Changing a minibinder against a TIR domain, step by step

The target is a TIR domain-containing protein from Ktedonobacterales, possibly just one domain of it. Its site comprises two stretches of strand and the surrounding helices and loops.

Target sequence: MVMRPQQPLALFMSYSQKDEAFKQEFEDYLVNFQQAQLISGWAERQVQPGIDWSQVIDARLATAQIFLLFLSPSMLSSGYCSGAEFREAWQRRNAGDVHMIPISLHFVDLTGHSLGSIQHIPRGAKPVSSWPRRSEAWAAIYQDIRRVIQHYQSNH

Starting 65-residue minibinder: QPSVRIKLSRLGDGYELTITKGDFVHVLLLTPEQAAEFRAAMDAADDDEAVARALRRFLRRVLGQ

The predicted pose of the binder on its target:
């Protein structure tokens, strides 16, 4: 039997660009705890359309061990949740290759969608936008994500 | 039509690799060692096709191959 070193856990996040404010709010919650900085250097590169980015940004990126999917009406209308990237991620989730965690930013109707069959956070069907204090929603979300990370680290 | 933006930024004790393609944003968290490897690969790429090849190679390595 060959012993293999365990691979580090990779965390992958996907969200609609129209929900950037929620993503920033989530990261501001984390940063207030850790005092993060932006390191200058290669900060951003815009590249031309016309390259087949599907071969570059393929569904295997979404098969990192933990996949956070930020859900909103904007995310649904973007077509991501009915497209090939999502279908591959869903298949890998069903195979146990990725832990998919839907994060509900706003209420969305998932009738007939596979995402309706799995647990969302915040728990209790209460999207971030419906909390009286959104910082409390982020704290609950962070605790649930941390619990998942600790579980994977304990068992792998 | 939509541009692709690729950004490396620090978050806490680690780094974020952010890829924006049209309306979708994808983020992969990286260790400092992985971020350094990514930066070196991107700095060596001299056109968009080289960027795409380097990114694809990097993602394959990070995701366990």
């Amino acid at each position: 039997m060959v012993m293999r070193p365990q691979q580090p856990l990779a965390l992958f996040m996907s969200y609609s660009q129209k929900d950037e404010a929620f993503k920033q709010e989530f990261e501001d919650y984390l940063v207030n705890f850790q005092q993060a900085q932006l390191i200058s250097g290669w900060a951003e590169r815009q590249v031309q359309p016309g390259i087949d980015w599907s071969q570059v940004i393929d569904a295997r990126l979404a098969t990192a061990q933990i996949f956070l999917l930020f859900l909103s009406p904007s995310m649904l209308s973007s077509g991501y949740c009915s497209g090939a990237e999502f279908r591959e991620a869903w298949q890998r989730r069903n195979a146990g290759d990725v832990h998919m965690i839907p994060i509900s930013l706003h209420f969305v109707d998932l009738t007939g969608h596979s995402l309706g069959s799995i647990q969302h956070i915040p728990r209790g069907a209460k999207p971030v936008s419906s909390w009286p204090r959104r910082s409390e929603a982020w704290a609950a979300i962070y605790q649930d994500i941390r619990r998942v990370i600790q579980h994977y680290q304990s068992n792998h | 039509q939509p541009s692709v933006r690729i950004k490396l930024s620090r978050l806490g004790d680690g780094y974020e690799l952010t890829i924006t393609k049209g309306d979708f944003v994808h983020v992969l968290l990286l260790t400092p060692e992985q971020a350094a490897e990514f930066r070196a690969a991107m700095d060596a790429a001299d056109d968009d096709e080289a960027v795409a090849r380097a990114l694809r190679r990097f993602l394959r390595r990070v995701l366990g191959q």

All structures and all shifts in binding described here come from computation, not experiment. Each step alters the parent, the best design so far. At the start, the binder's first strand pairs its backbone with target Ala43, Arg45 and Val47, and its third strand with target Leu11, Met13 and Tyr15.

The first step, R5E, I6Y and V25Y, is predicted to weaken binding. No reliable pose emerges, but binder Arg5 forms a salt bridge with target Glu44 in the parent, so glutamate may be repelled. The tyrosines could also crowd the paired strands.

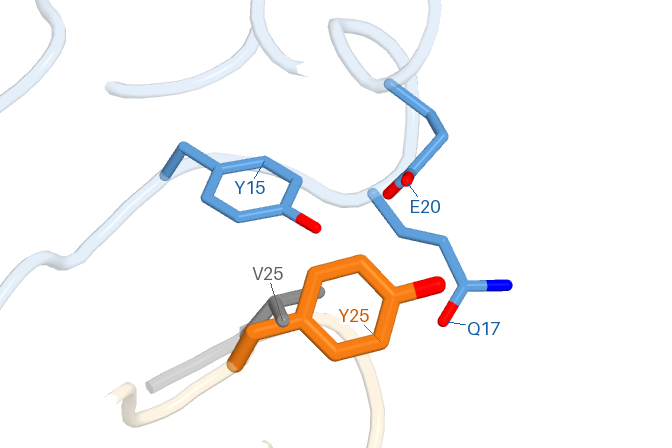
V25Y laid onto the parent's pose near target Tyr15, Gln17 and Glu20, with the old side chain gray, the new one orange and target residues blue. Dashes in these pictures mark polar contacts in a single prediction; the text follows the consensus of the predictions, so the two can differ.

R10S, L28F and L29F leave predicted binding about the same. In the binder's third strand, Phe28 gains contact with target Phe12 and Arg60, but Phe29 lacks the backbone hydrogen bond to target Leu11. Binder Ser10 only grazes target Gln37, so gains and losses may cancel.

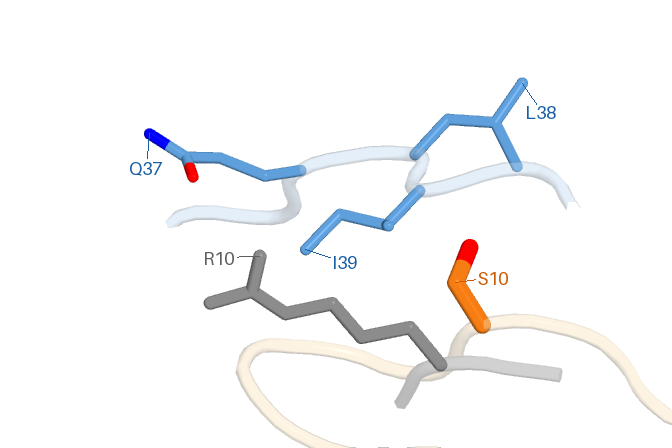
R10S beside target Gln37, Leu38 and Ile39.

I6L, F24M and L29P are predicted to boost binding, and this design becomes the parent. Binder Leu6 keeps its backbone bond to target Arg45, while flexible Met24 lies against target Met75 and Tyr80, where phenylalanine met Ser78 and Tyr80. Binder Pro29, which has no amide hydrogen, loses the bond to target Leu11 but still touches it. No single change can take the credit.

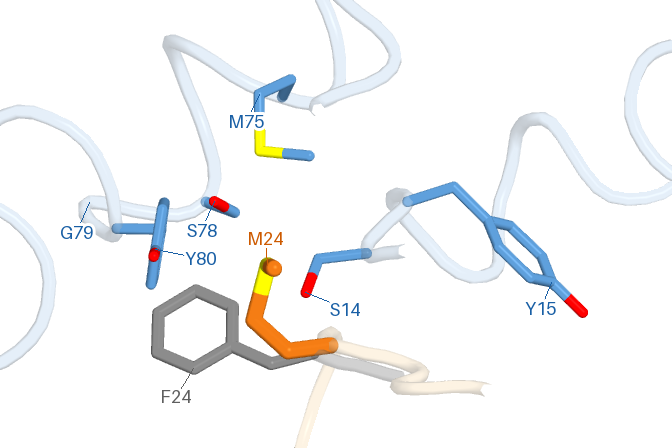
F24M among target Tyr15, Met75, Ser78 and Tyr80.

A52W, in the second helix, makes little difference to the prediction and is set aside. The indole extends alanine's contact with target Trp53 to Pro49, Gly50 and Val56, but binder Ser3 loses its hydrogen bond to target Gln46. Covering more surface need not improve a design.

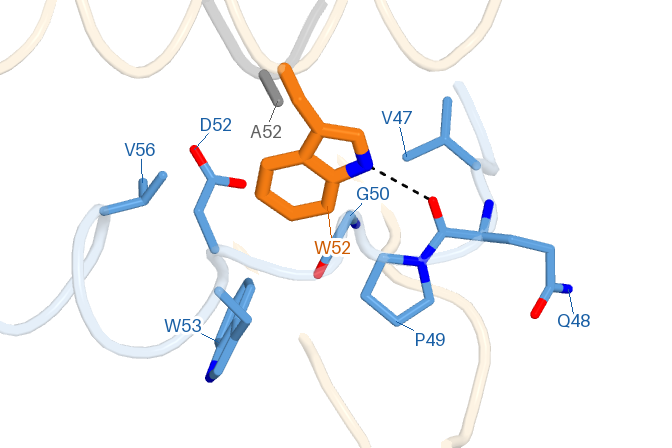
A52W near target Pro49, Gly50, Trp53 and Val56.

With S3K, E16A and V25M, the modelled interaction gets much weaker, and the binder cannot be placed with confidence. The changes remove the side chains that bond to target Gln46 and Lys23, along with a strand-favoring valine resting on target Tyr15. Any of these might contribute.

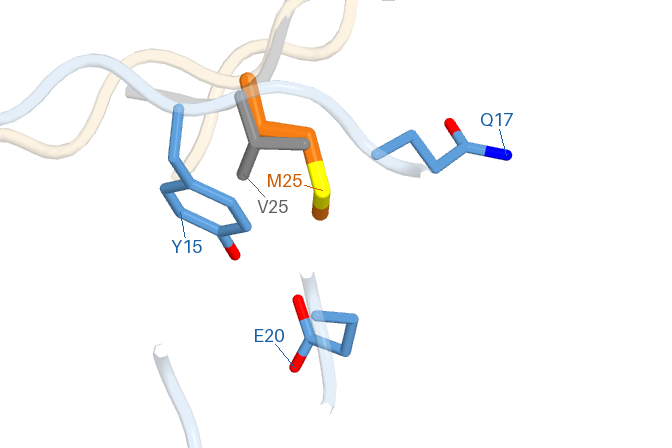
V25M beside target Tyr15, Gln17 and Glu20.

D23N, M24N, H26E and V27R come out far behind in the prediction, with no dependable pose. In the parent, Met24 touches target Met75 and Tyr80, His26 bonds to target Ser14 beside Ile57, and Val27 covers target Met13. These largely nonpolar surroundings probably cannot accommodate so much new polarity and charge.

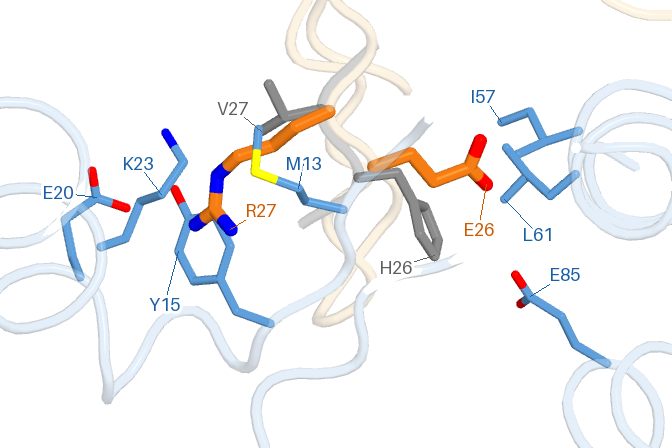
H26E and V27R laid onto the parent's pose near target Met13, Ile57 and Glu85.

L8D, D23W and D46Y are predicted to diminish binding sharply. The pose is uncertain, but the parent suggests a cause: binder Leu8 nestles against target Ile39 and Trp42, where a carboxylate would be costly to bury. Tryptophan might also disturb the binder loop bonded to target Gln17, whereas binder Asp46 has little contact to lose.

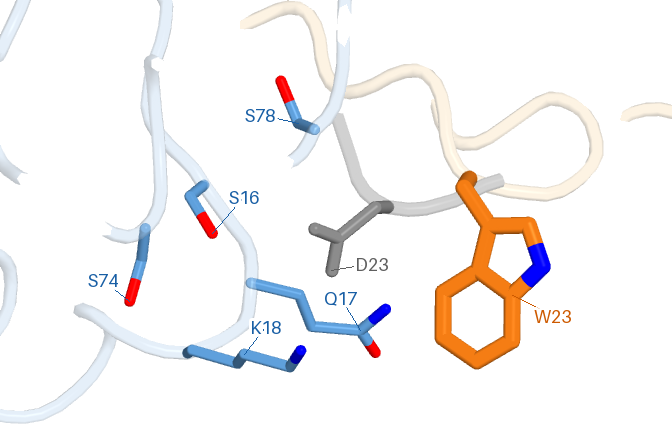
D23W laid onto the parent's pose near target Gln17, Lys18 and Ser78.

Q1F, R5V, L6F and V51A come out level with the parent in the prediction. Binder Phe1 reaches target Gly50 and Ile51, and binder Phe6 meets target Val47 and Trp53. This packing may be offset by losing the salt bridge to target Glu44 and most of binder position 51's contact with target Arg45.

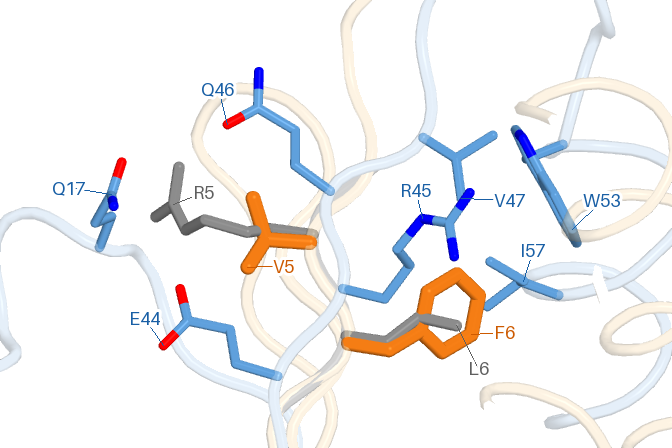
L6F and R5V with target Glu44, Gln46, Val47 and Trp53.

D23E is predicted to be harmless, but is not carried forward. The longer loop side chain adds a hydrogen bond to target Ser16 and a salt bridge to Lys18. Such polar contacts may only repay the cost of shedding water.

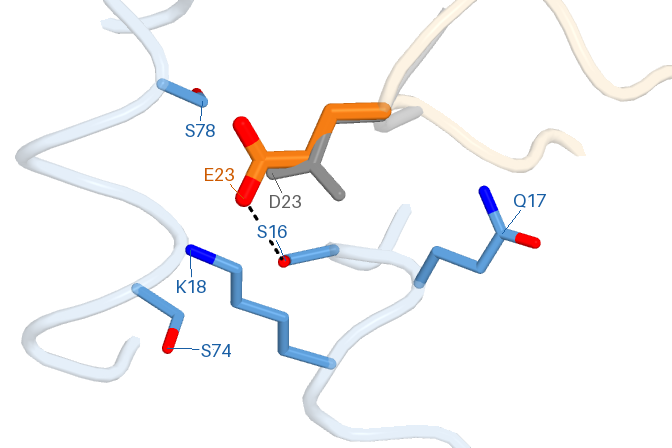
D23E near target Ser16, Gln17, Lys18 and Ser78.

After D47E, the modelled interaction is essentially unchanged. Either acid in this binder loop only brushes target Arg45, which may explain the indifference, although some first-strand contacts disappear.

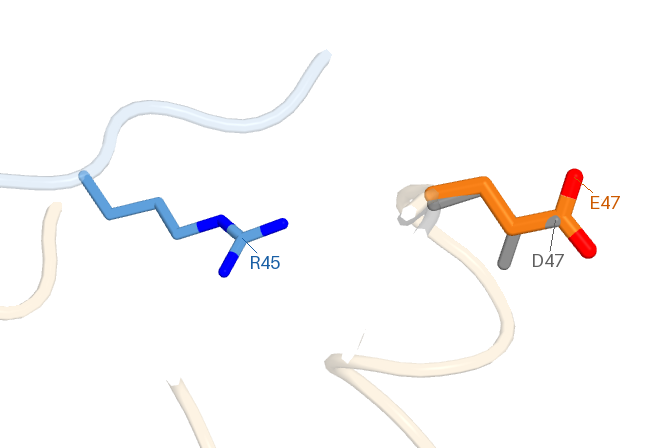
D47E beside target Arg45.

R39W is predicted to be harmful. From the first helix, binder Arg39 hydrogen-bonds to the backbone of target Ser40 and leans on Trp42. Tryptophan does neither and scarcely reaches target Ala43, suggesting that the position benefits from arginine's flexible reach and polar tip.

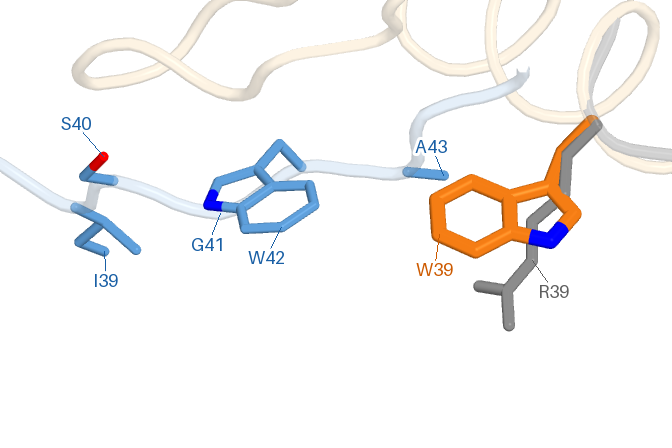
R39W near target Ser40, Trp42 and Ala43.

I19Y, T31W and E49F come out behind in the prediction. Binder Trp31 newly engages target Arg4, Pro5, Gln7 and Pro8, binder Phe49 settles on target Ile51, and binder Tyr19 stays against target Ile57. Binder Leu8 loses a backbone bond, but that also happens with the neutral D47E, so the contacts do not explain the decline.

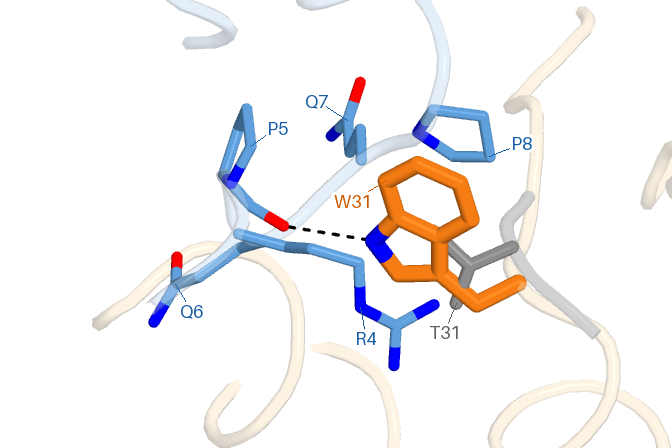
T31W alongside target Arg4 through Pro8.

E16Y alone is predicted to strengthen binding and gives the new parent. In the second strand, binder Glu16 forms a salt bridge with target Lys23 but also sits near the like-charged Glu27. Tyrosine only skims target Leu11, yet the pose shifts: binder Leu6 gains target Val47 and Trp53, and binder Lys7 bonds to target Ser40. Relief of repulsion and the new seating may both help. The earlier E16A also removes the charge, but its companion changes obscure its effect.

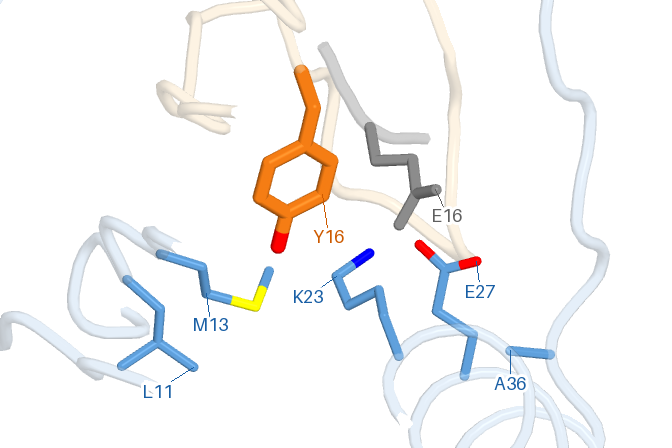
E16Y with target Leu11, Met13, Lys23 and Glu27.

L8E, L11R, I19A and D48E are predicted to weaken binding greatly. Binder Glu8 loses leucine's backbone bonds to target Gly41, Trp42 and Ala43, and binder Arg11 leaves the patch formed by target Leu30, Ala36 and Leu38. Charging these first-strand positions is the likeliest cause, since binder Ala19 still touches target Trp53 and binder position 48 has little contact either way.

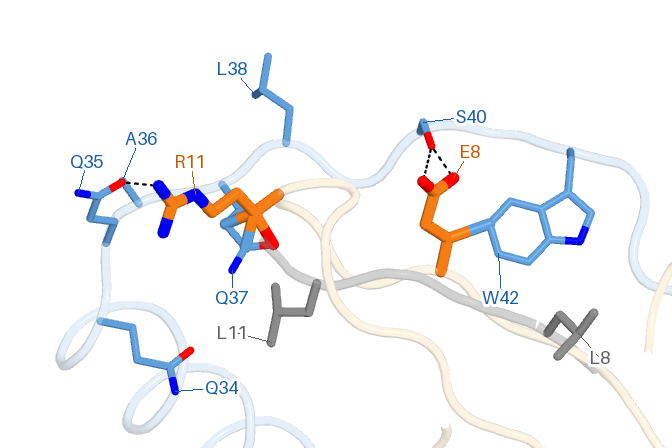
L8E and L11R near target Gln34, Ala36, Leu38 and Trp42, with the parent laid onto the new pose.

The modelled interaction gets weaker with Y16W, I19L, D48W and R56G. Binder Trp16 meets target Met13 and binder Leu19 adds target Ile57, while binder positions 48 and 56 make no lasting contact before or after. Glycine may loosen the second helix, whose Leu59 loses target Trp53, but this step does not isolate it.

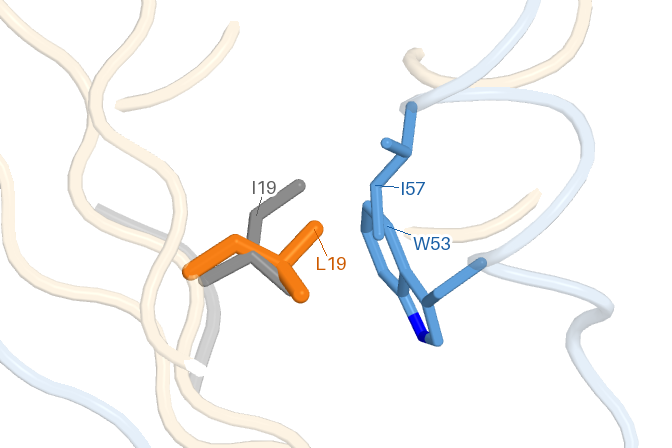
I19L beside target Trp53 and Ile57.

S3R, V27S, L28I and V51T together are predicted to be helpful and are kept. Binder Arg3 bonds to the backbone of target Gln46 and, unlike serine, reaches Gln48. Binder Ser27 preserves the pairing with target Met13, strand-favoring Ile28 stays on target Phe12 and Arg60, and Thr51 meets target Val47 instead of Arg45. Binder Tyr16 also settles against target Leu11 and Met13, so the benefit may come from several small adjustments.

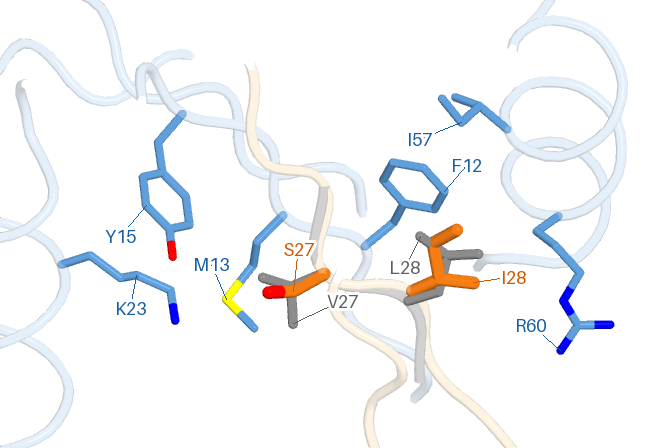
V27S and L28I with target Phe12, Met13 and Arg60.

This is the best design overall, far ahead of the start in the prediction. It carries S3R, I6L, E16Y, F24M, V27S, L28I, L29P and V51T.

Final sequence: QPRVRLKLSRLGDGYYLTITKGDMVHSIPLTPEQAAEFRAAMDAADDDEATARALRRFLRRVLGQ

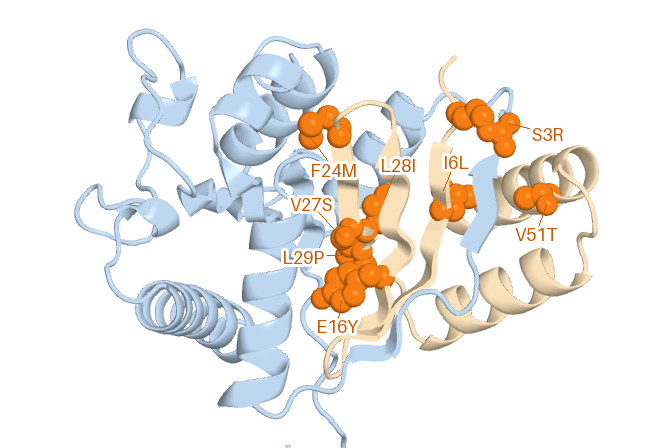
The final complex, with the target pale blue, the binder pale orange and side chains that differ from the start as orange spheres.

The predictions favor a binder that pairs backbones with the target along both its first and third strands. On the first, they favor nonpolar Val4 and Leu6 against target Val47 and Trp53, Leu8 against target Trp42, and Leu11 against target Leu30 and Leu38. Binder Arg3 and Arg5 supply polar contacts to target Gln46 and Glu44. On the third, the favored design places Met24 by target Met75 and Tyr80, Val25 on target Tyr15, His26 by target Ser14 and Glu85, and Ile28 and Pro29 on target Phe12, with small polar Ser27 tolerated. Most of these preferences rest on grouped changes or on contacts alone.

The clearest single-change evidence favors tyrosine over glutamate at binder position 16 and arginine over tryptophan at 39. The predictions also argue, less directly, against charges at binder positions 8, 11, 26 and 27, larger residues at 25, and bulky aromatics added around the edge merely to gain contact.